# Editing an antibody Fv against an archaeal glutaredoxin domain

The target was a glutaredoxin domain-containing protein from Archaea. Its site combined helices and loops, with hydrophobic side chains flanked by charged, mostly acidic ones.

Target sequence: MDVTIYTKKDCDRCKAMKEFLNKYDISYTEKDIMNPEVGSELVKNDYITEHFCDENECIVITPVINIDGKWMYKEFFGINGFAEYRAKRFFNIG

Starting Fv: VH: EVQLQQSGPELVKPGASVKISCKASGYTFTAPAMNWVKQSHGKNLEWIGLINPKKGKTRYNQKFKGKATLTVDKSSRTAYMELLSLTSEDSAVYYCARTQFVSPALEVWGAGTTVTVSS VL: DIQMTQTTSSLSASLGDRVTISCRASQDIRSNLHWYQQKPDGTVNLLIFYTDNLQSGVPSRFSGSGSGTDYSLTISNLEQEDIATYFCQQNYGYLKTFGGGTKLEIK

Computed backbone of the complex, before any changes:
């Protein structure tokens, strides 16, 4: 399972996701969106600009998550932010 | 390369209106918001507002509500700003500028459109 | 509304100098501070975003620092092409606001 997360500093949702992945020993690659090359990569992807940005300015909503080439959101986040029960279900954790 | 091409200078009379264009090129249509900025007397910069190109949702500086109207034409990748009931105080250079995807900073700027309101 | 103040409206420096331009916010803006360069021909470039992140293509002699209400742009090894007016801008509040600008001239 190839997990990549795109994060930024001072991101509570990013912190919650990383804490979960670390707690259950799930390996991941972390990319900082403040790196211009990383940001450049994401803005060119129509799926990301359609689904992973705010409605006012289309500023990216972090974390952006890719697992085995698929972009993931609702598997980990709900109306109140990080949803641990959804993450446990996705990773099949009892 | 990403470019914002603005319409040419405008010489208009008081009480008229003017519509300025900003054509985007070099990126996909799903780009971040288009902002408009007024520069008076070659110095002071004021943010007028922004429009989300996909949703058409706008946000305005209260100072410019009733003065400026922001629209987009998705098919031509062009943002517009209309200025109403022009006075000499509206004489300025007007910039369009696109929000950066990773921050609210204004990443790409047009060359500006000079509006001159004269009697 | 958050006011941005650049108390130095103009400054002169020599080629090769290190210059620092200051910007103060009327309240804590949580590092939501950006710097722009406006060349004499009117061209505007983003230099620094979120206090200290260098925009792609901007020379490394530009750097930013600060926190809370106090922020700075530093230009090392001043070059002729750095003749410009420099503006700070905040995006912490609903309203995006700019400093009054600092015009840099080379002696």
């Amino acid at each position: 399972m190839d997990v990549t997360i795109y994060t930024k500093k001072d991101c509570d949702r990013c912190k919650a996701m990383k804490e979960f992945l670390n707690k259950y020993d799930i390996s991941y690659t972390e990319k900082d969106i403040m790196n211009p090359e990383v940001g450049s990569e994401l803005v060119k992807n129509d799926y990301i600009t359609e689904h992973f940005c705010d409605e006012n300015e289309c500023i990216v909503i972090t974390p952006v998550i890719n697992i085995d080439g698929k972009w993931m959101y609702k598997e980990f986040f709900g109306i109140n932010g990080f949803a641990e029960y959804r993450a446990k279900r996705f990773f099949n954790i009892g | 390369e990403v470019q914002l091409q603005q319409s040419g200078p405008e010489l208009v009379k008081p009480g008229a209106s003017v519509k300025i264009s900003c054509k985007a090129s070099g990126y996909t249509f799903t780009a971040p918001a288009m902002n408009w900025v007024k520069q008076s007397h070659g110095k002071n910069l004021e943010w007028i507002g922004l429009i989300n190109p996909k949703k058409g949702k706008t946000r305005y500086n209260q100072k410019f509500k009733g003065k400026a109207t922001l629209t987009v034409d998705k098919s031509s990748r062009t943002a517009y700003m209309e200025l109403l009931s022009l006075t000499s105080e509206d004489s300025a250079v007007y910039y369009c500028a696109r929000t950066q995807f990773v921050s609210p900073a204004l990443e790409v700027w047009g060359a500006g459109t000079t509006v001159t309101v004269s009697s | 509304d958050i006011q941005m103040t650049q108390t130095t409206s103009s400054l002169s420096a020599s080629l090769g100098d290190r210059v620092t331009i200051s910007c103060r916010a009327s309240q804590d803006i949580r590092s939501n501070l950006h710097w722009y360069q406006q060349k004499p021909d009117g061209t505007v470039n983003l230099l620094i975003f979120y206090t200290d992140n260098l925009q792609s293509g901007v020379p490394s002699r530009f750097s930013g620092s600060g926190s809370g209400t106090d922020y700075s742009l530093t230009i090392s090894n001043l070059e002729q092409e750095d003749i410009a007016t420099y503006f700070c801008q905040q995006n912490y509040g609903y309203l995006k606001t700019f400093g009054g600008g600092t015009k840099l001239e080379i002696k």

All structures and binding effects came from computation, not experiment. HC and LC mark the antibody's heavy and light chains, each numbered sequentially, and unprefixed contact partners belong to the target. Each variant was compared with the parent sequence, the best design up to that point.

## HC T28->K/P32->H

In CDR-H1, HC T28 hydrogen-bonded to D46 and HC P32 rested against V43. With both replaced, the modelled interaction got stronger, and this variant became the parent sequence. The lysine formed a salt bridge with D46, while the histidine only grazed V43 and E57. Charge pairing was a plausible reason, though neither edit was tested alone.

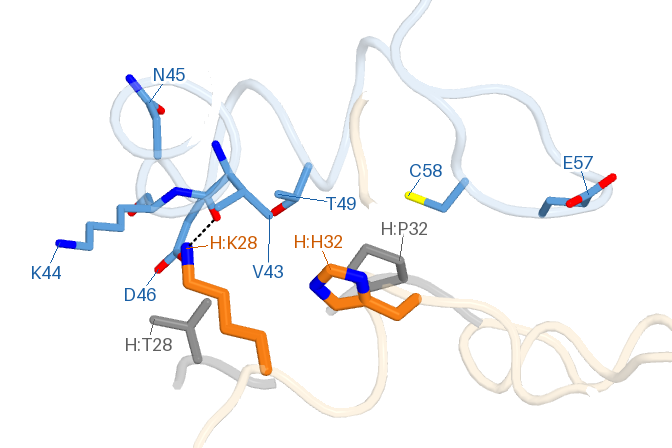
HC T28->K/P32->H near target V43, D46 and E57, with old side chains gray, new ones orange and target residues blue. In every panel, a dashed line is a polar contact in that particular model; the text follows the consensus of the predictions, so the two can differ.

## HC F101->Y

HC F101, in CDR-H3, sat among L42, V43, I48, T49, C53, C58 and V60, with a backbone hydrogen bond to V60. Adding a hydroxyl made the modelled interaction much weaker. Tyrosine kept those contacts and added hydrogen bonds to the I48 and F52 backbone, so contacts alone did not explain the loss. Burying a polar group in this snug, largely hydrophobic pocket may have cost more than the bonds repaid.

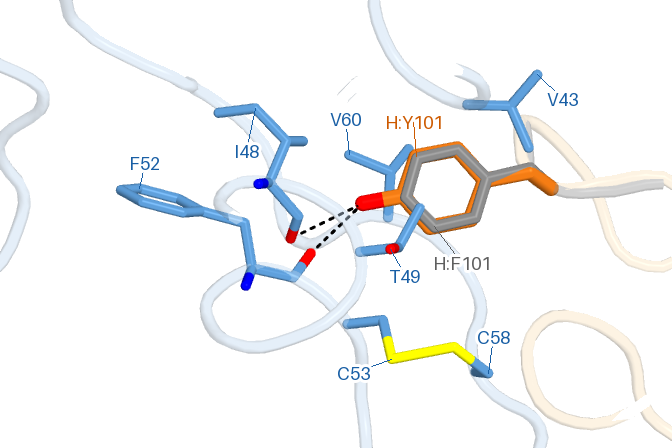
HC F101->Y among target V43, I48, T49, F52 and V60.

## HC A31->V/LC T51->A

HC A31 lay against T49, whereas LC T51, in CDR-L2, had no steady target contact. The pair strengthened the modelled interaction and was carried forward. Valine still met T49, the new alanine brushed K9, and HC V102 gained contact with M34. A larger nonpolar group may have covered T49 better, but the edits' contributions could not be separated.

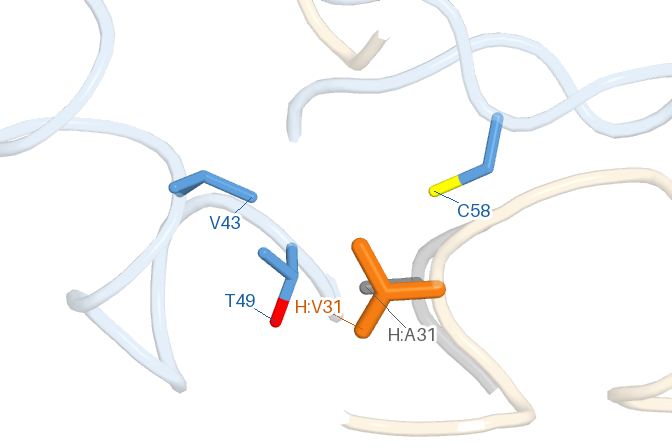
HC A31->V beside target V43, T49 and C58.

## HC F101->V/LC N53->K

HC F101 filled its pocket, and LC N53 touched M34. This variant's modelled interaction was far weaker. Valine reached only G39 and V43 and lost the backbone bond to V60. The lysine kept M34 and gained a salt bridge with D32, which probably could not offset a vacated pocket.

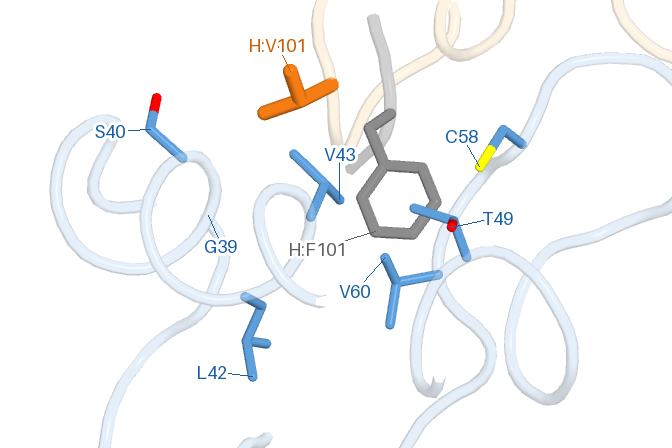
HC F101->V with target G39, L42, V43 and V60.

## LC R30->L/F49->W

LC R30, in CDR-L1, lay against D10 and formed a salt bridge with D12, while framework residue LC F49 contacted M34. The modelled interaction weakened. Tryptophan still met M34, but leucine hardly reached D10, and LC S31 lost its hydrogen bond there. Removing a positive charge from this acidic loop was a likely contributor.

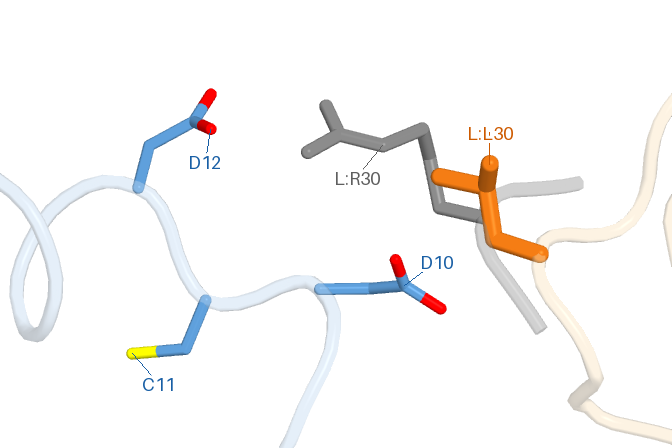
LC R30->L beside target D10, C11 and D12.

## HC V31->D/V102->L

HC V31 covered T49, and HC V102 nestled against I33 and M34. Replacing both weakened the modelled interaction sharply. Aspartate left T49 and only skimmed C58, leucine shifted to G39 and V60, and HC F101 lost L42. A negative charge near an acidic surface, a bulkier neighbor for the phenylalanine, or both could have been responsible.

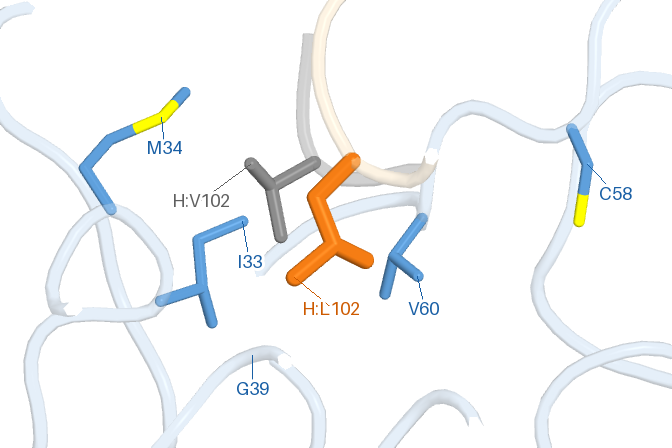
HC V102->L among target I33, M34, G39 and V60.

## HC K55->N

HC K55, in CDR-H2, had no lasting contact with the target. The edit left the modelled interaction about the same and was not kept. Asparagine hydrogen-bonded to the E55 backbone, perhaps merely replacing a bond to water.

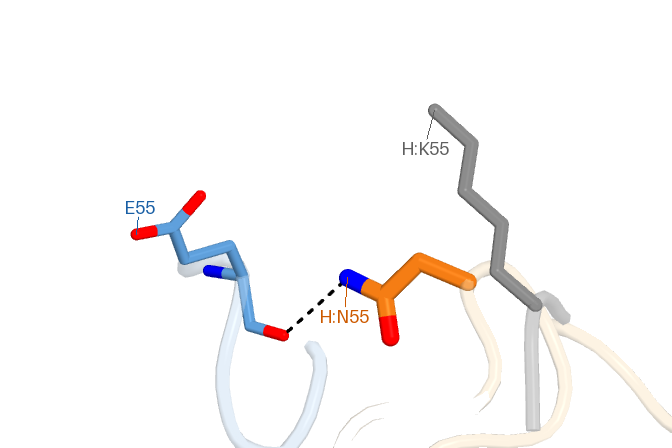
HC K55->N near target E55.

## HC P104->G

HC P104, in CDR-H3, leaned on I59. With glycine, the modelled interaction grew stronger, giving a new parent sequence. Glycine scarcely touched I59, but HC T99 now contacted both I59 and E57 and hydrogen-bonded to the latter. Removing the rigid ring may have let the loop settle better, although HC F101 lost I48 and C53.

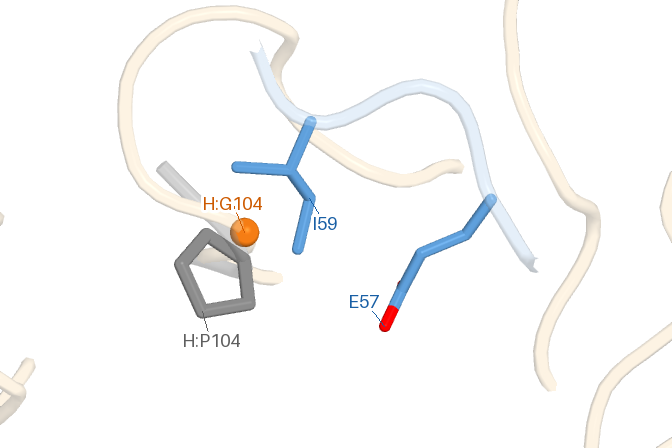
HC P104->G near target E57 and I59.

## HC A33->K/N52->I

HC A33 sat against E57, while HC N52 touched N56 and hydrogen-bonded to the E55 and N56 backbone. The result was a much weaker modelled interaction. Lysine reached C58 and the E57 backbone without forming a salt bridge, isoleucine made no steady contact, and HC K57 lost its bonds to E55 and N56. The pair probably disrupted the polar network holding this target loop.

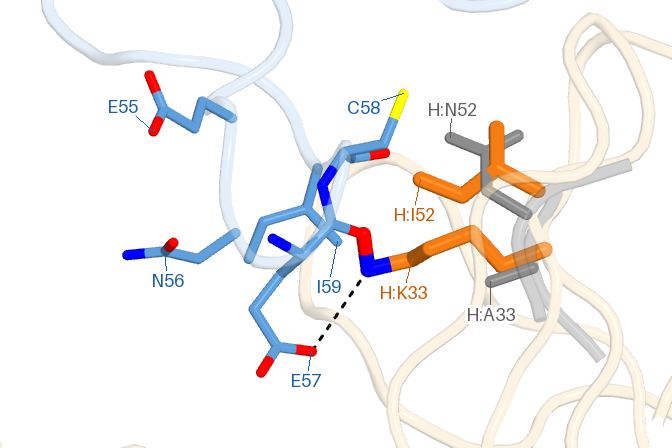
HC A33->K/N52->I beside target E55, N56, E57 and C58.

## LC D52->G

LC D52, in CDR-L2, formed a salt bridge with K9. The modelled interaction was essentially unchanged, and the parent sequence stayed. Glycine made no steady contact, suggesting that the bridge had contributed little.

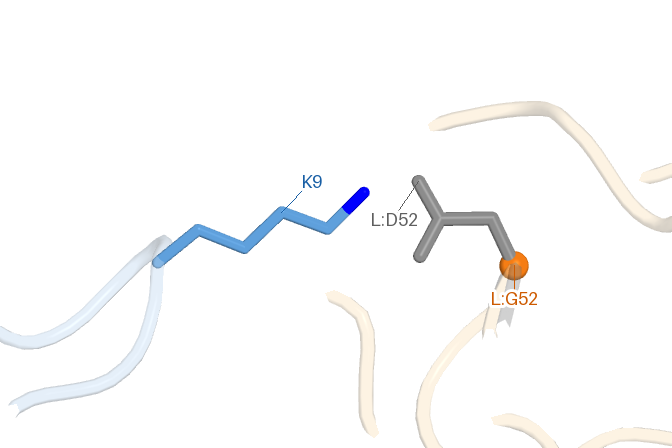
LC D52->G near target K9.

## HC F101->I/S103->F

HC F101 contacted L42, V43, T49, C58 and V60, while HC S103 grazed M34 and I59. Here the modelled interaction became far weaker. Isoleucine made backbone bonds to I59 and V60, but its packing shrank to V43 and C58. The new phenylalanine met I33 and M34 as HC V102 lost M34. An aromatic ring outside the pocket apparently could not replace one inside.

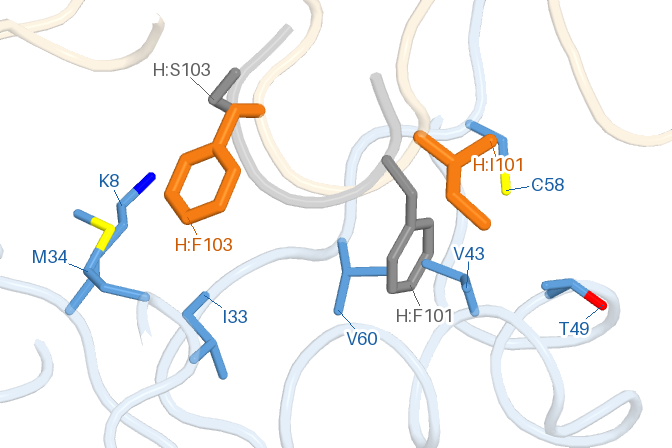
HC F101->I/S103->F among target I33, M34, V43, C58 and V60.

## HC T99->K/LC R30->K

HC T99 hydrogen-bonded to E57 and touched I59, and LC R30 now had salt bridges with both D10 and D12. The two lysines gave a weaker modelled interaction. HC K99 bonded to the E57 and C58 backbone, but LC K30 only brushed the aspartates. Arginine's longer, forked side chain may have spanned them better, though either edit could have caused the loss.

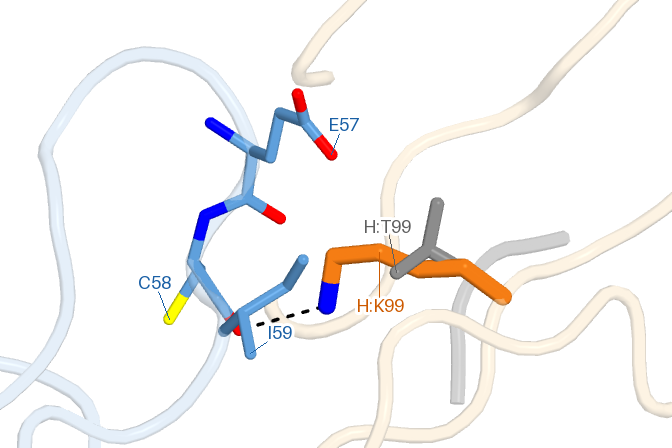
HC T99->K beside target E57, C58 and I59.

## HC K54->S/R59->F

In CDR-H2, HC K54 formed a salt bridge with E50, and HC R59 lightly touched N56. The modelled interaction held about steady, so the parent sequence was retained. Serine lost E50, phenylalanine settled against N56, and HC K57 lost its hydrogen bond to N56. Either these contacts mattered little or their effects cancelled.

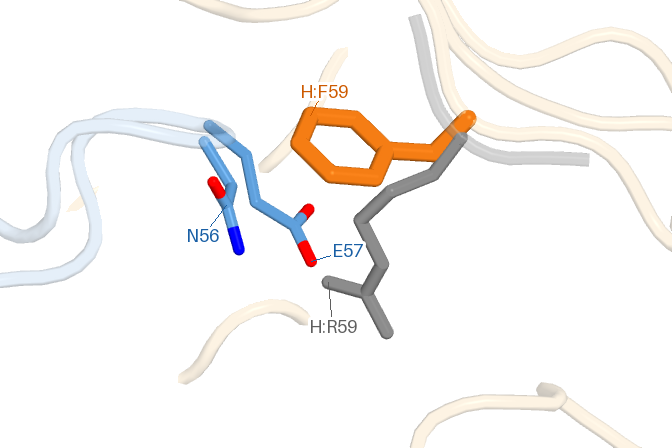
HC R59->F near target N56 and E57.

## HC G104->D/LC S31->R

HC G104 was in faint contact with I59, and LC S31 hydrogen-bonded to D10. Together, the edits made the modelled interaction weaker. Aspartate added no substantial contact, while arginine lay against K9 and D10 without the hydrogen bond. Repulsion from K9 was one plausible cause, and lost freedom in CDR-H3 another.

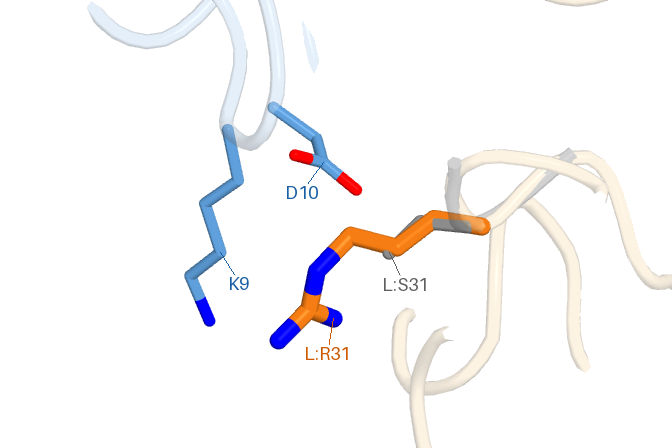
LC S31->R beside target K9 and D10.

## HC A33->K/F101->W

HC A33 adjoined E57, and HC F101 occupied the pocket, its backbone bonded to V60. The modelled interaction got much weaker. Tryptophan gained I48 but lost C58 and the V60 hydrogen bond. Lysine bonded to the N56 and E57 backbone, while HC N52 lost its bond to E55. Both new side chains may have been too large.

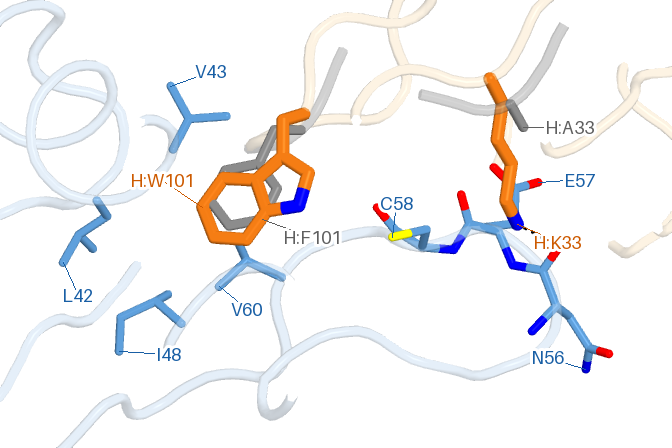
HC A33->K/F101->W among target V43, I48, N56, E57 and V60.

## HC V102->D/LC Y50->F

HC V102 contacted I33 and M34. LC Y50 lay along K8, K9 and M34 and hydrogen-bonded to the K9 backbone. Editing both weakened the modelled interaction. Aspartate left the hydrophobic pair for G39, and phenylalanine kept the packing but lost the hydrogen bond. Either loss could have accounted for the result.

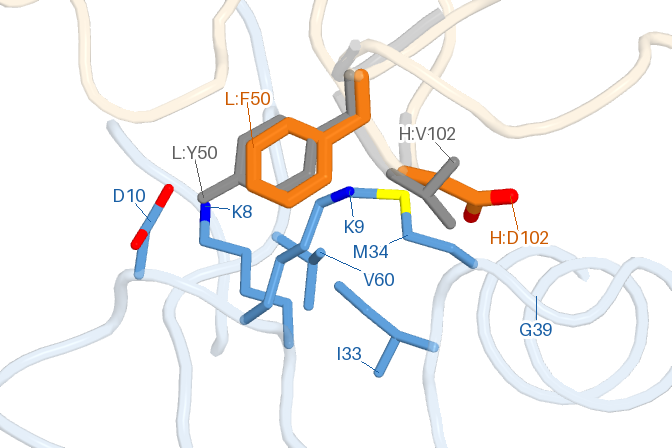
HC V102->D/LC Y50->F near target K8, K9, I33, M34 and G39.

## LC R30->L/N91->L

LC R30 paired with D10 and D12, while LC N91, in CDR-L3, just reached I59. A far weaker modelled interaction followed. LC L30 touched D10 without salt bridges, LC L91 had no steady contact, and HC T99 lost E57. The variant probably suffered from losing polar contacts on two target loops at once.

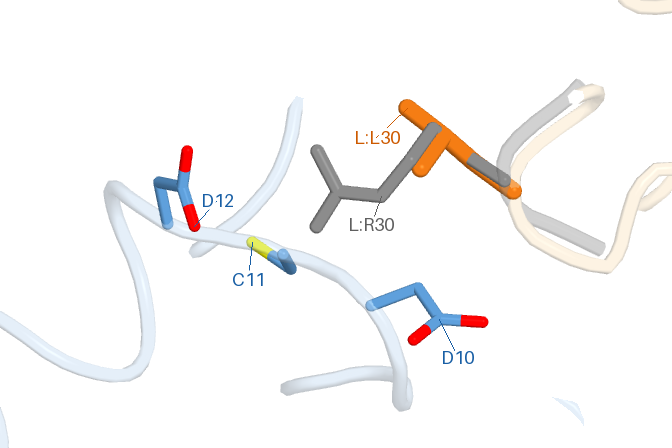
LC R30->L next to target D10, C11 and D12.

## What the predictions favored

The best design carried HC T28->K/A31->V/P32->H/P104->G and LC T51->A. Its modelled interaction was much stronger than that of the starting Fv, and its interface was predicted with confidence.

Final Fv: VH: EVQLQQSGPELVKPGASVKISCKASGYKFTVHAMNWVKQSHGKNLEWIGLINPKKGKTRYNQKFKGKATLTVDKSSRTAYMELLSLTSEDSAVYYCARTQFVSGALEVWGAGTTVTVSS VL: DIQMTQTTSSLSASLGDRVTISCRASQDIRSNLHWYQQKPDGTVNLLIFYADNLQSGVPSRFSGSGSGTDYSLTISNLEQEDIATYFCQQNYGYLKTFGGGTKLEIK

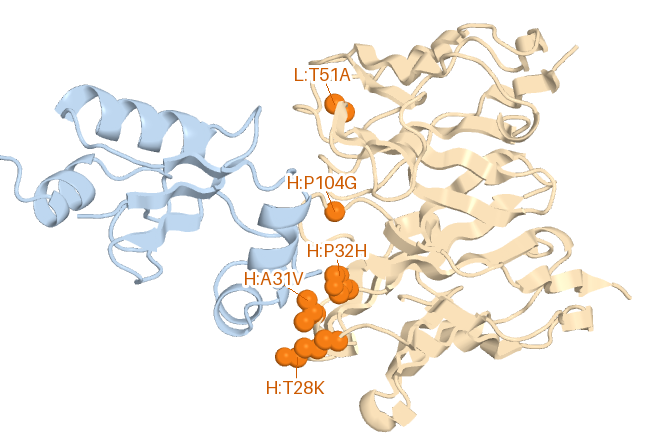
The final complex, with the target pale blue, the binder pale orange and side chains that differ from the start as orange spheres.

The predictions favored phenylalanine at HC 101, filling the pocket of L42, V43, T49, C58 and V60. Every variant with a smaller, larger or more polar residue there fared far worse, although only tyrosine was tested alone. The best design flanked this ring with valines at HC 31, against T49, and HC 102, against I33 and M34. Glycine was preferred to proline at HC 104.

Around that core, the favored design matched the target's acids with HC K28 at D46, LC R30 at D10 and D12, and LC K96 at E57. HC A33, N52 and T99 fitted the E55 to I59 loop, while LC S31 and Y50 hydrogen-bonded to D10 and K9. The salt bridge to K9, and possibly that to E50, appeared dispensable.

Mostly on the evidence of paired edits, the predictions argued against aspartate at the nonpolar contacts, lysine at HC 33, arginine beside K9, and replacing LC R30. They favored side chains that fitted the site over those that merely added hydrogen bonds.